Antibody substitutions against a helix-hairpin-helix domain

The target is a Chloroflexota protein containing a class 1 helix-hairpin-helix DNA-binding motif, and the sequence here may be one domain of it.

Target sequence: MIDLNRASVQLLDTLPGIGPALAEAIVAYRKNVRPFQSIAEVQEVPKIGPVTYENIRELVTVTGVR

The site centres on helical residues V9, Q10, L11, D13 and T14, flanked by loop residues including R6, S8 and P16.

Starting antibody Fv: VH: QVQLVQSGAEVKKPGSSVKVSCKASGGSISSLSISWVRQAPGQGLEWMGWIMPILGRTNYAQKFQGRVIITADESSNTAYMELNSLKSEDTAVYYCAKFLLNEDYDTGIVSYTGLDIWGQGTMVTVSS VL: DIVLTQTPLSLPVSLGDQASISCRSSQSLLHSDGQTFLHWYLQKPGQSPKLLIYKVSNRFSGVPDRFSGSGSGTDFTLKISRVEAEDLGVYFCSQNSEKLRTTFGAGTKLELK

Computed backbone of the complex, before any changes:
Amino acid sequence: MIDLNRASVQLLDTLPGIGPALAEAIVAYRKNVRPFQSIAEVQEVPKIGPVTYENIRELVTVTGVR
Amino acid sequence: QVQLVQSGAEVKKPGSSVKVSCKASGGSISSLSISWVRQAPGQGLEWMGWIMPILGRTNYAQKFQGRVIITADESSNTAYMELNSLKSEDTAVYYCAKFLLNEDYDTGIVSYTGLDIWGQGTMVTVSS
Amino acid sequence: DIVLTQTPLSLPVSLGDQASISCRSSQSLLHSDGQTFLHWYLQKPGQSPKLLIYKVSNRFSGVPDRFSGSGSGTDFTLKISRVEAEDLGVYFCSQNSEKLRTTFGAGTKLELK
């Protein structure tokens, strides 16, 4: 599973519905806002909506969260 | 330690298909990410595509889109590459190889990087 | 696709020589997270390629320290400080920067004079 808090832009880019721009936005969120505390928090990233979330939620994980 | 062992050499007629197997040992195929790379005689390396079984996803080089099918079978611990509508230009050695998963020490960033374990190669000859 | 141009295509050497191989990318390989996915392989005659260097400058396990990689952006170099007989073969640079989609340089044949 791909870790939203650690994965490179290159690795995030392999997720369904995640292009280079969204992969960079995910990295920008975890660096500038805060590390993701849940998988669902990925929807706080602009242009990541319910369809994209549904497509990736079983493919990703969040380490550093108990 | 992971090892990748490929099926034996094949001779094919133009228009037919070939399916090359790549059996993993020392690790589960479902935890690996596999690329297929070919090399025509005397030529360089050409990437065909990858499979990430844990994501259930594939990605194919544009040149092979529509002709190549890459799959993985967890029960046999084997990945497969099928190339359809063979032409003489498809005569090559076909390799499977796994990505190295790397964690950057300084940043903790995780990525797939180079291809660290390669199969021995499978010669596919296409002739009439 | 991202094109990698290797120079030279053939590099004749004597054992003990220093060797230098260039790889130039058609676009920058630097990601916004600071990562660069440029790798080097050696293929000896009759063998599968073997990983030497990953992410520009990281030596893969078991690779001697006479091999070093450097570069950034579009320009990358592999150096061998003292060529040994087991270093002969074809060297490829490779990148997998976008969606792990991979391209290779055309190769550089390191061979005895």
């Amino acid at each position: 599973m791909i870790d939203l808090n650690r994965a490179s832009v290159q690795l995030l880019d392999t997720l369904p519905g995640i292009g280079p721009a969204l992969a960079e936005a995910i990295v920008a969120y975890r660096k500038n806002v805060r590390p993701f505390q849940s998988i669902a928090e990925v929807q706080e990233v602009p242009k990541i909506g319910p369809v994209t979330y549904e497509n990736i939620r079983e493919l990703v994980t969040v380490t550093g969260v108990r | 330690q992971v090892q990748l062992v490929q099926s034996g050499a094949e001779v094919k007629k133009p228009g037919s298909s070939v399916k090359v197997s790549c059996k993993a040992s020392g690790g589960s195929i479902s935890s690996l990410s596999i690329s297929w790379v070919r090399q025509a005689p005397g030529q360089g390396l050409e990437w065909m595509g990858w499979i990430m079984p844990i994501l259930g996803r594939t990605n194919y080089a544009q040149k092979f889109q529509g002709r190549v099918i890459i799959t993985a079978d967890e029960s046999s611990n084997t990945a497969y590459m099928e190339l359809n509508s063979l032409k003489s230009e498809d005569t090559a050695v076909y390799y499977c190889a796994k990505f190295l998963l790397n964690e950057d020490y300084d940043t903790g960033i995780v990525s797939y990087t180079g291809l660290d374990i390669w199969g021995q190669g499978t010669m596919v000859t296409v002739s009439s | 696709d991202i094109v990698l141009t290797q120079t030279p295509l053939s590099l004749p050497v004597s054992l003990g020589d220093q060797a230098s191989i260039s790889c130039r990318s058609s676009q920058s390989l630097l990601h916004s997270d600071g990562q660069t996915f440029l790798h080097w392989y050696l293929q000896k005659p009759g063998q599968s390629p073997k990983l030497l260097i990953y992410k520009v400058s990281n030596r893969f396990s078991g690779v001697p320290d006479r091999f070093s990689g450097s570069g950034s952006g579009t320009d990358f170099t592999l150096k061998i400080s003292r060529v040994e007989a087991e270093d002969l073969g074809v060297y490829f640079c490779s990148q997998n920067s976008e969606k792990l989609r991979t391209t290779f340089g055309a190769g550089t044949k390191l061979e005895l004079k």

H: and L: mark the antibody's heavy and light chains, each numbered sequentially, and unprefixed residues belong to the target. All structures and outcomes here are computed predictions, plausible but untested by experiment. Each variant builds on the current lead, initially the starting antibody.

1. What does L:N96->T in CDR-L3 do? Prediction: It is tolerated, and the lead stays. The hydrogen bond to Q10 comes from this position's backbone, so threonine can keep it. Elsewhere, H:V110 gains a backbone hydrogen bond to S8, while H:W50 loses its packing against T14.

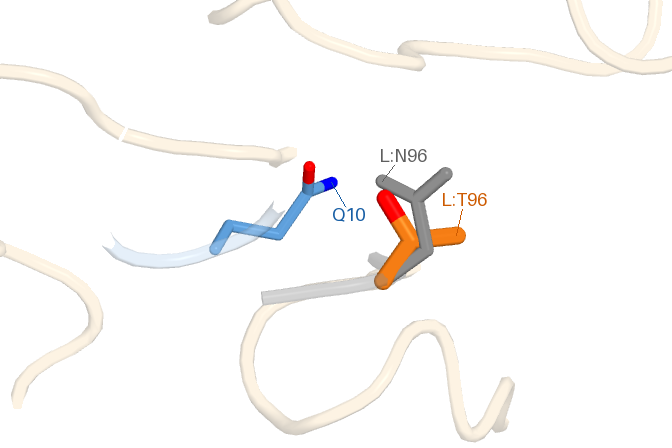
L:N96->T beside Q10, with the old side chain gray, the new one orange and target residues blue. Dashes in these pictures mark polar contacts in a single prediction; the text counts only contacts that most of the models share.

2. How does H:R57->K in CDR-H2 fare? Prediction: The modelled interaction gets weaker, so arginine stays. Arginine hydrogen-bonds to the T14 backbone and rests against P16, whereas the lysine variant cannot be placed reliably. Positive charge alone seems insufficient.

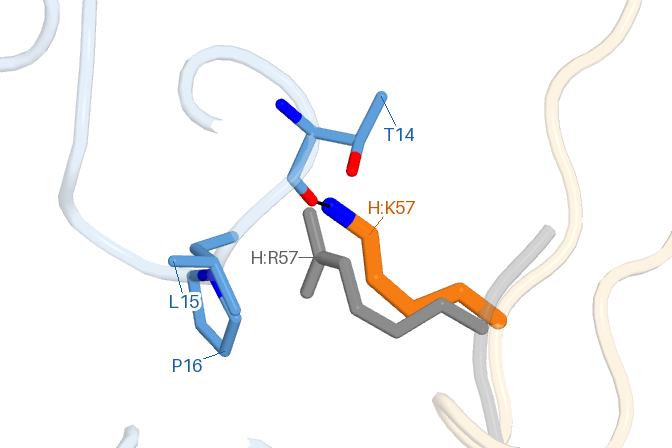
H:R57->K near T14, L15 and P16.

3. What follows from L:D33->L in CDR-L1? Prediction: It is expected to reduce affinity and is dropped. Aspartate lies against V9 and hydrogen-bonds to its backbone. The variant's pose is uncertain, but leucine's side chain cannot accept that bond, a likely cause.

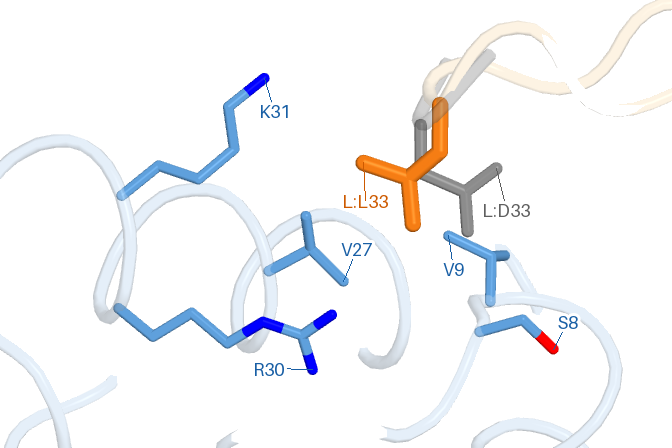
L:D33->L near V9, V27 and K31.

4. What happens with H:I109->T in CDR-H3 plus L:E98->Q in CDR-L3? Prediction: Expected affinity is about unchanged, and neither is kept. Threonine meets S8 as isoleucine does, perhaps because both are beta-branched, and glutamine, like glutamate, only grazes D13. H:V110 adds a backbone hydrogen bond to S8.

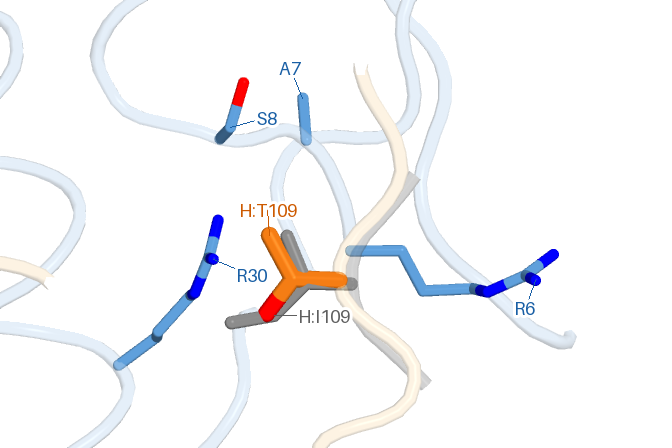
H:I109->T near R6, A7 and S8.

5. Does H:M52->L in CDR-H2 matter? Prediction: It is tolerated without being adopted. Leucine takes over methionine's contact with T14, suggesting that either hydrophobic side chain serves. The extra H:V110 bond to S8 appears again.

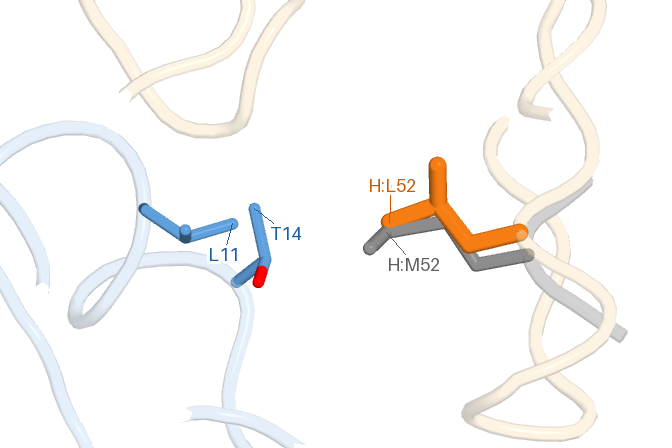
H:M52->L beside L11 and T14.

6. What comes of H:I54->L in CDR-H2? Prediction: The modelled interaction gets stronger, and this variant becomes the current lead. Isoleucine only brushes M1 and L59, and leucine brushes M1 alone. These marginal contacts do not explain the gain.

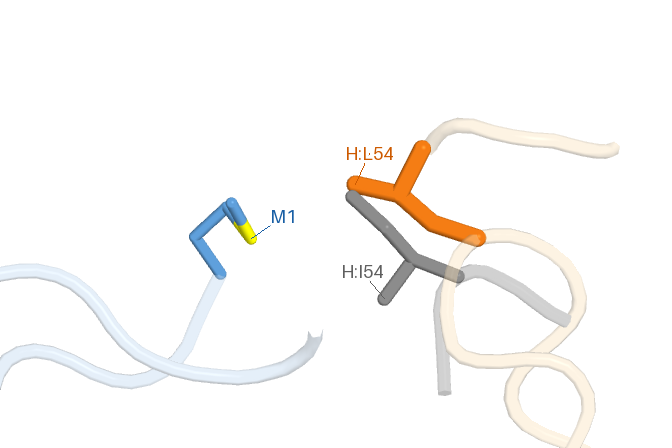
H:I54->L beside M1.

7. What does the charge reversal H:R57->E do? Prediction: It is expected to reduce affinity, and the lead stands. Glutamate scarcely reaches T14 and P16 and cannot donate arginine's hydrogen bond to the T14 backbone. New hydrogen bonds from the H:G108 backbone to R6 and from L:S32 to E24, the latter replacing a packing contact, apparently do not compensate.

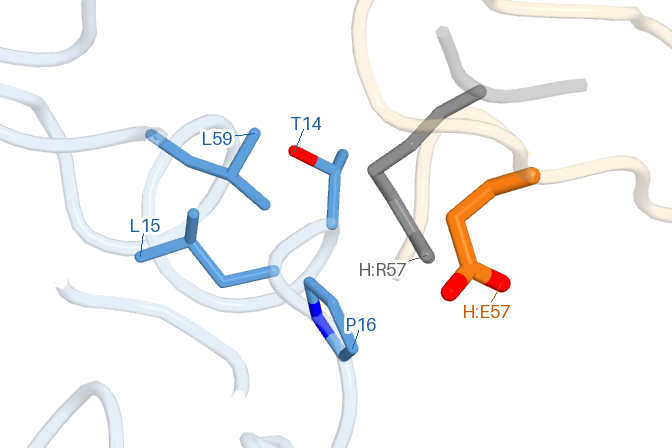
H:R57->E near T14, P16 and L59.

8. How do H:I109->K and, in CDR-L1, L:F37->V act together? Prediction: The pair is severely damaging in the model and is discarded. In the lead, isoleucine sits against S8 and phenylalanine against Q10, but the variant has no dependable pose. Lysine might be repelled by nearby R6, or valine might fall short of Q10.

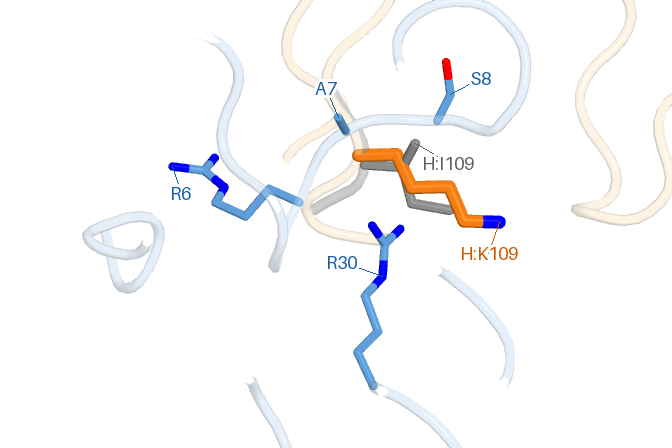
H:I109->K near R6, S8 and R30.

9. And H:I109->L with L:F37->Y? Prediction: The modelled interaction gets far weaker, so neither is kept. With the complex poorly defined, the contacts with S8 and Q10 cannot be traced. Altered branching or an added hydroxyl may disturb a close fit, but neither substitution can be singled out.

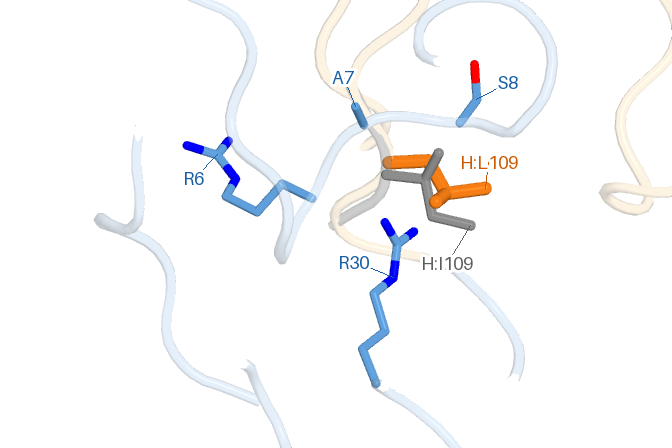
H:I109->L near R6, S8 and R30.

10. What results from L:N96->L with L:K99->Y in CDR-L3? Prediction: Expected affinity falls sharply, and the lead is retained. There, the L:N96 backbone bonds to Q10, while L:K99 forms a salt bridge with D13 and hydrogen bonds to the D13 and I18 backbones. The variant has no trustworthy placement. Losing lysine's charge is a plausible cause, though leucine may contribute.

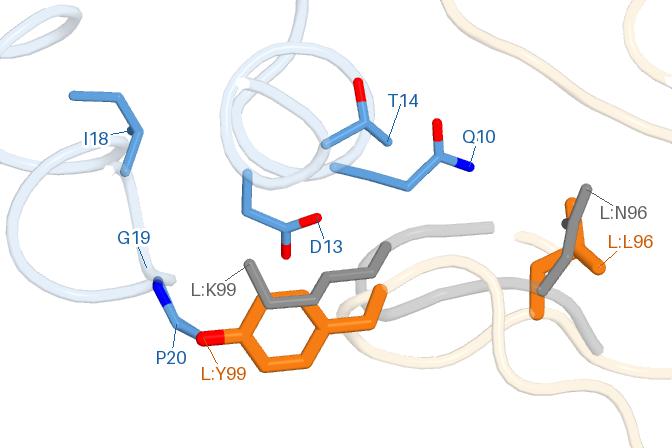
L:K99->Y and L:N96->L near Q10, D13 and I18.

11. How does H:R57->D compare with the lead? Prediction: It is damaging in the model and is set aside. Aspartate only skims T14, losing both the backbone bond and the P16 contact, probably because it is short and lacks a donor. H:L55 gains contact with T14, and L:S32 trades packing for a hydrogen bond to E24.

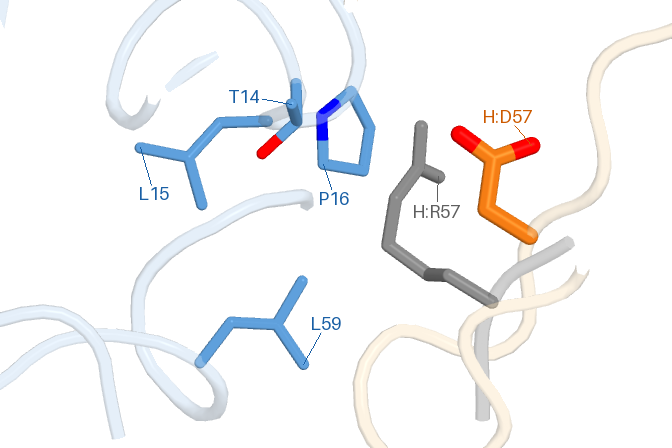
H:R57->D near T14, P16 and L59.

12. What is the effect of L:D33->F? Prediction: The modelled interaction weakens, so aspartate remains. The ring settles against V27 and K31, giving up V9 and its backbone bond. L:H31 also loses V9, and the L:K99 salt bridge to D13 disappears. The new packing seems a poor exchange for those contacts.

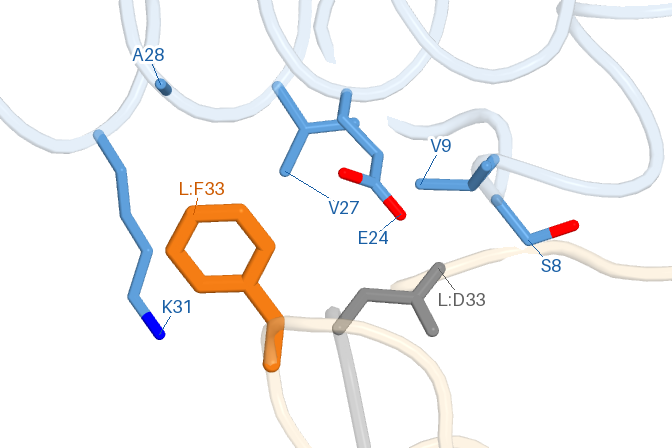
L:D33->F near V9, V27 and K31.

13. What about L:S32->L in CDR-L1 with L:S97->L in CDR-L3? Prediction: The pair is expected to reduce affinity and is dropped. Like the serines, L:L32 lies against E24 and L:L97 hardly meets Q10. H:L55, H:V110 and L:H31 gain contacts with T14, S8 and Q10 respectively, but L:K99 loses its bond to the I18 backbone. That loss, or placing a nonpolar group beside charged E24, may account for the result.

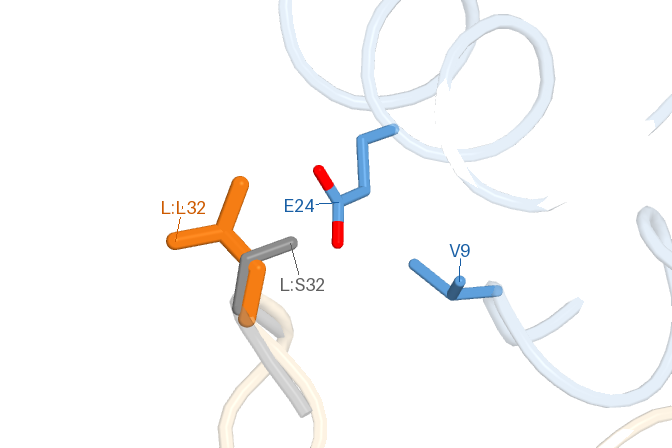
L:S32->L beside V9 and E24.

14. How does H:R57->F with L:S32->T turn out? Prediction: Modelled binding is weaker, leaving the lead in place. Threonine preserves the E24 contact, and phenylalanine rests on P16 and L59 without bonding to T14. Although the pair is not separated, every replacement of H:R57 is consistent with a need for arginine's reach and hydrogen-bonding guanidinium group.

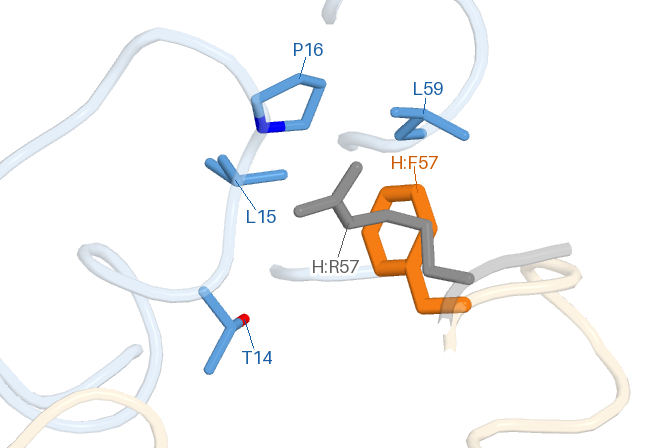
H:R57->F near T14, P16 and L59.

15. What do H:S111->I in CDR-H3 and L:L100->Q in CDR-L3 do? Prediction: They are expected to reduce affinity greatly and are discarded. In the lead, serine lightly touches S8, Q10 and L11, while leucine fits against Q10 and T14. No reliable pose emerges for the variant. Isoleucine may crowd the interface, or polar glutamine may spoil the packing.

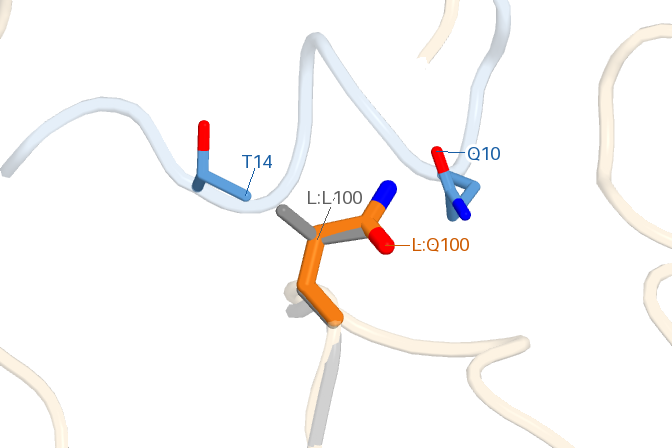
L:L100->Q near Q10 and T14, laid onto the earlier design's pose.

16. What do H:S33->G in CDR-H1 and L:L100->F do? Prediction: They are expected to enhance affinity greatly, and both enter the current lead. Phenylalanine keeps leucine's contacts with Q10 and T14, reaches L11, and bonds to Q10 through its backbone. H:S111 gains a hydrogen bond to S8, while Q10 gains packing from L:H31 and a bond from the L:E98 backbone. Lost are the H:M52 contact with T14, the H:R57 contact with P16 and the H:Y112 backbone bond to Q10. The larger ring plausibly covers the helix better. Neither H:S33 nor H:G33 steadily contacts the target, but glycine could help indirectly, so the credit belongs to the pair.

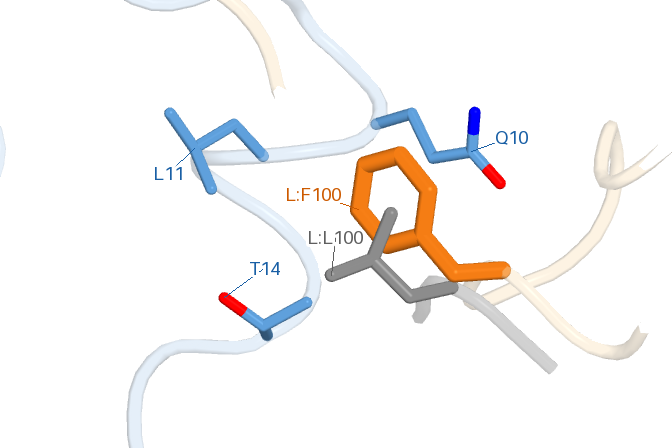
L:L100->F beside Q10, L11 and T14.

17. Does H:L54->S change anything? Prediction: It is tolerated, and leucine is retained. Leucine now makes glancing contact with M1 and L59, and serine with L59 alone. In this lead, the position apparently does not need a large hydrophobic side chain.

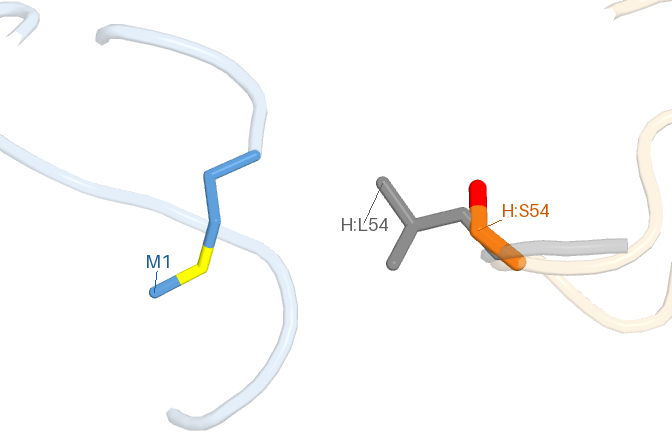
H:L54->S beside M1.

18. What follows from L:D33->N with L:K99->T? Prediction: The modelled interaction gets much weaker, and neither is adopted. In the lead, aspartate bonds to the V9 backbone, while lysine forms a salt bridge with D13 and bonds to Q10 through its own backbone. The variant's placement is unresolved. Removing either charge could be responsible.

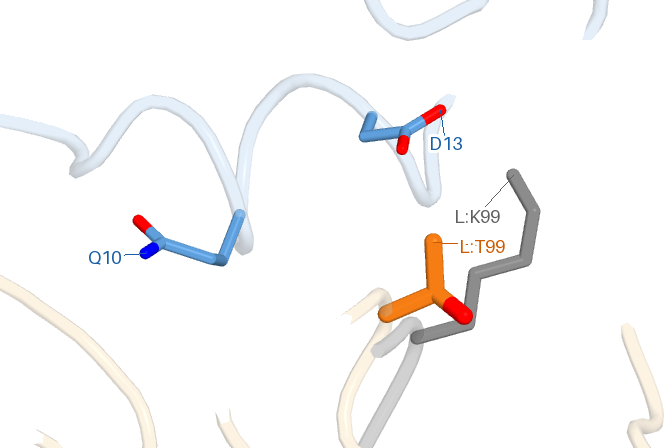
L:K99->T beside Q10 and D13.

The best design is variant 16, which carries H:S33->G, H:I54->L and L:L100->F. Its interface is confidently modelled, and its predicted interaction is far stronger than the starting antibody's.

Final sequence: VH: QVQLVQSGAEVKKPGSSVKVSCKASGGSISSLGISWVRQAPGQGLEWMGWIMPLLGRTNYAQKFQGRVIITADESSNTAYMELNSLKSEDTAVYYCAKFLLNEDYDTGIVSYTGLDIWGQGTMVTVSS VL: DIVLTQTPLSLPVSLGDQASISCRSSQSLLHSDGQTFLHWYLQKPGQSPKLLIYKVSNRFSGVPDRFSGSGSGTDFTLKISRVEAEDLGVYFCSQNSEKFRTTFGAGTKLELK

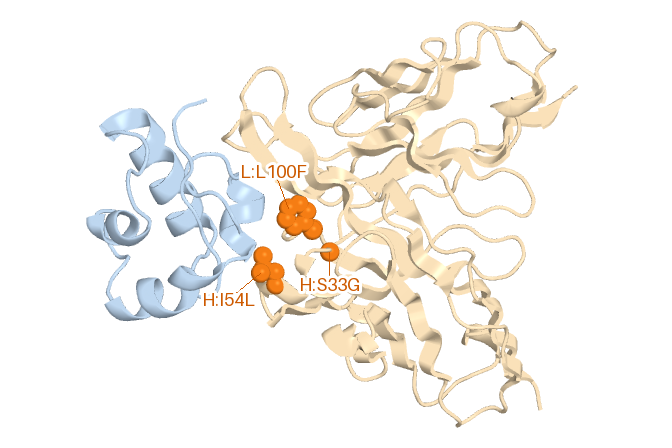
The final complex, with the target pale blue, the antibody pale orange and side chains differing from the start as orange spheres.

The predictions favor a binder that surrounds Q10 with backbone hydrogen bonds from CDR-L3 and rings at L:H31, L:F37 and L:F100, the last also covering L11 and T14 and tested only alongside H:G33. Around this centre they favor specific polar partners: H:R57 for the T14 backbone, L:D33 for the V9 backbone and, judging from paired substitutions, L:K99 for D13. CDR-H3 holds the adjacent loop through the H:E103 salt bridge to R6, the H:V110 backbone and the H:S111 bond to S8.

The predictions leave room for leucine at H:52, serine at H:54, and threonine at H:109 or L:96. They argue against replacing H:R57, even with lysine, and against hydrophobic residues at L:33. Less certainly, since these changes come in pairs, they disfavor removing the L:K99 charge, altering L:F37, putting leucines at L:32 and L:97, or combining a bulkier H:111 with a polar L:100.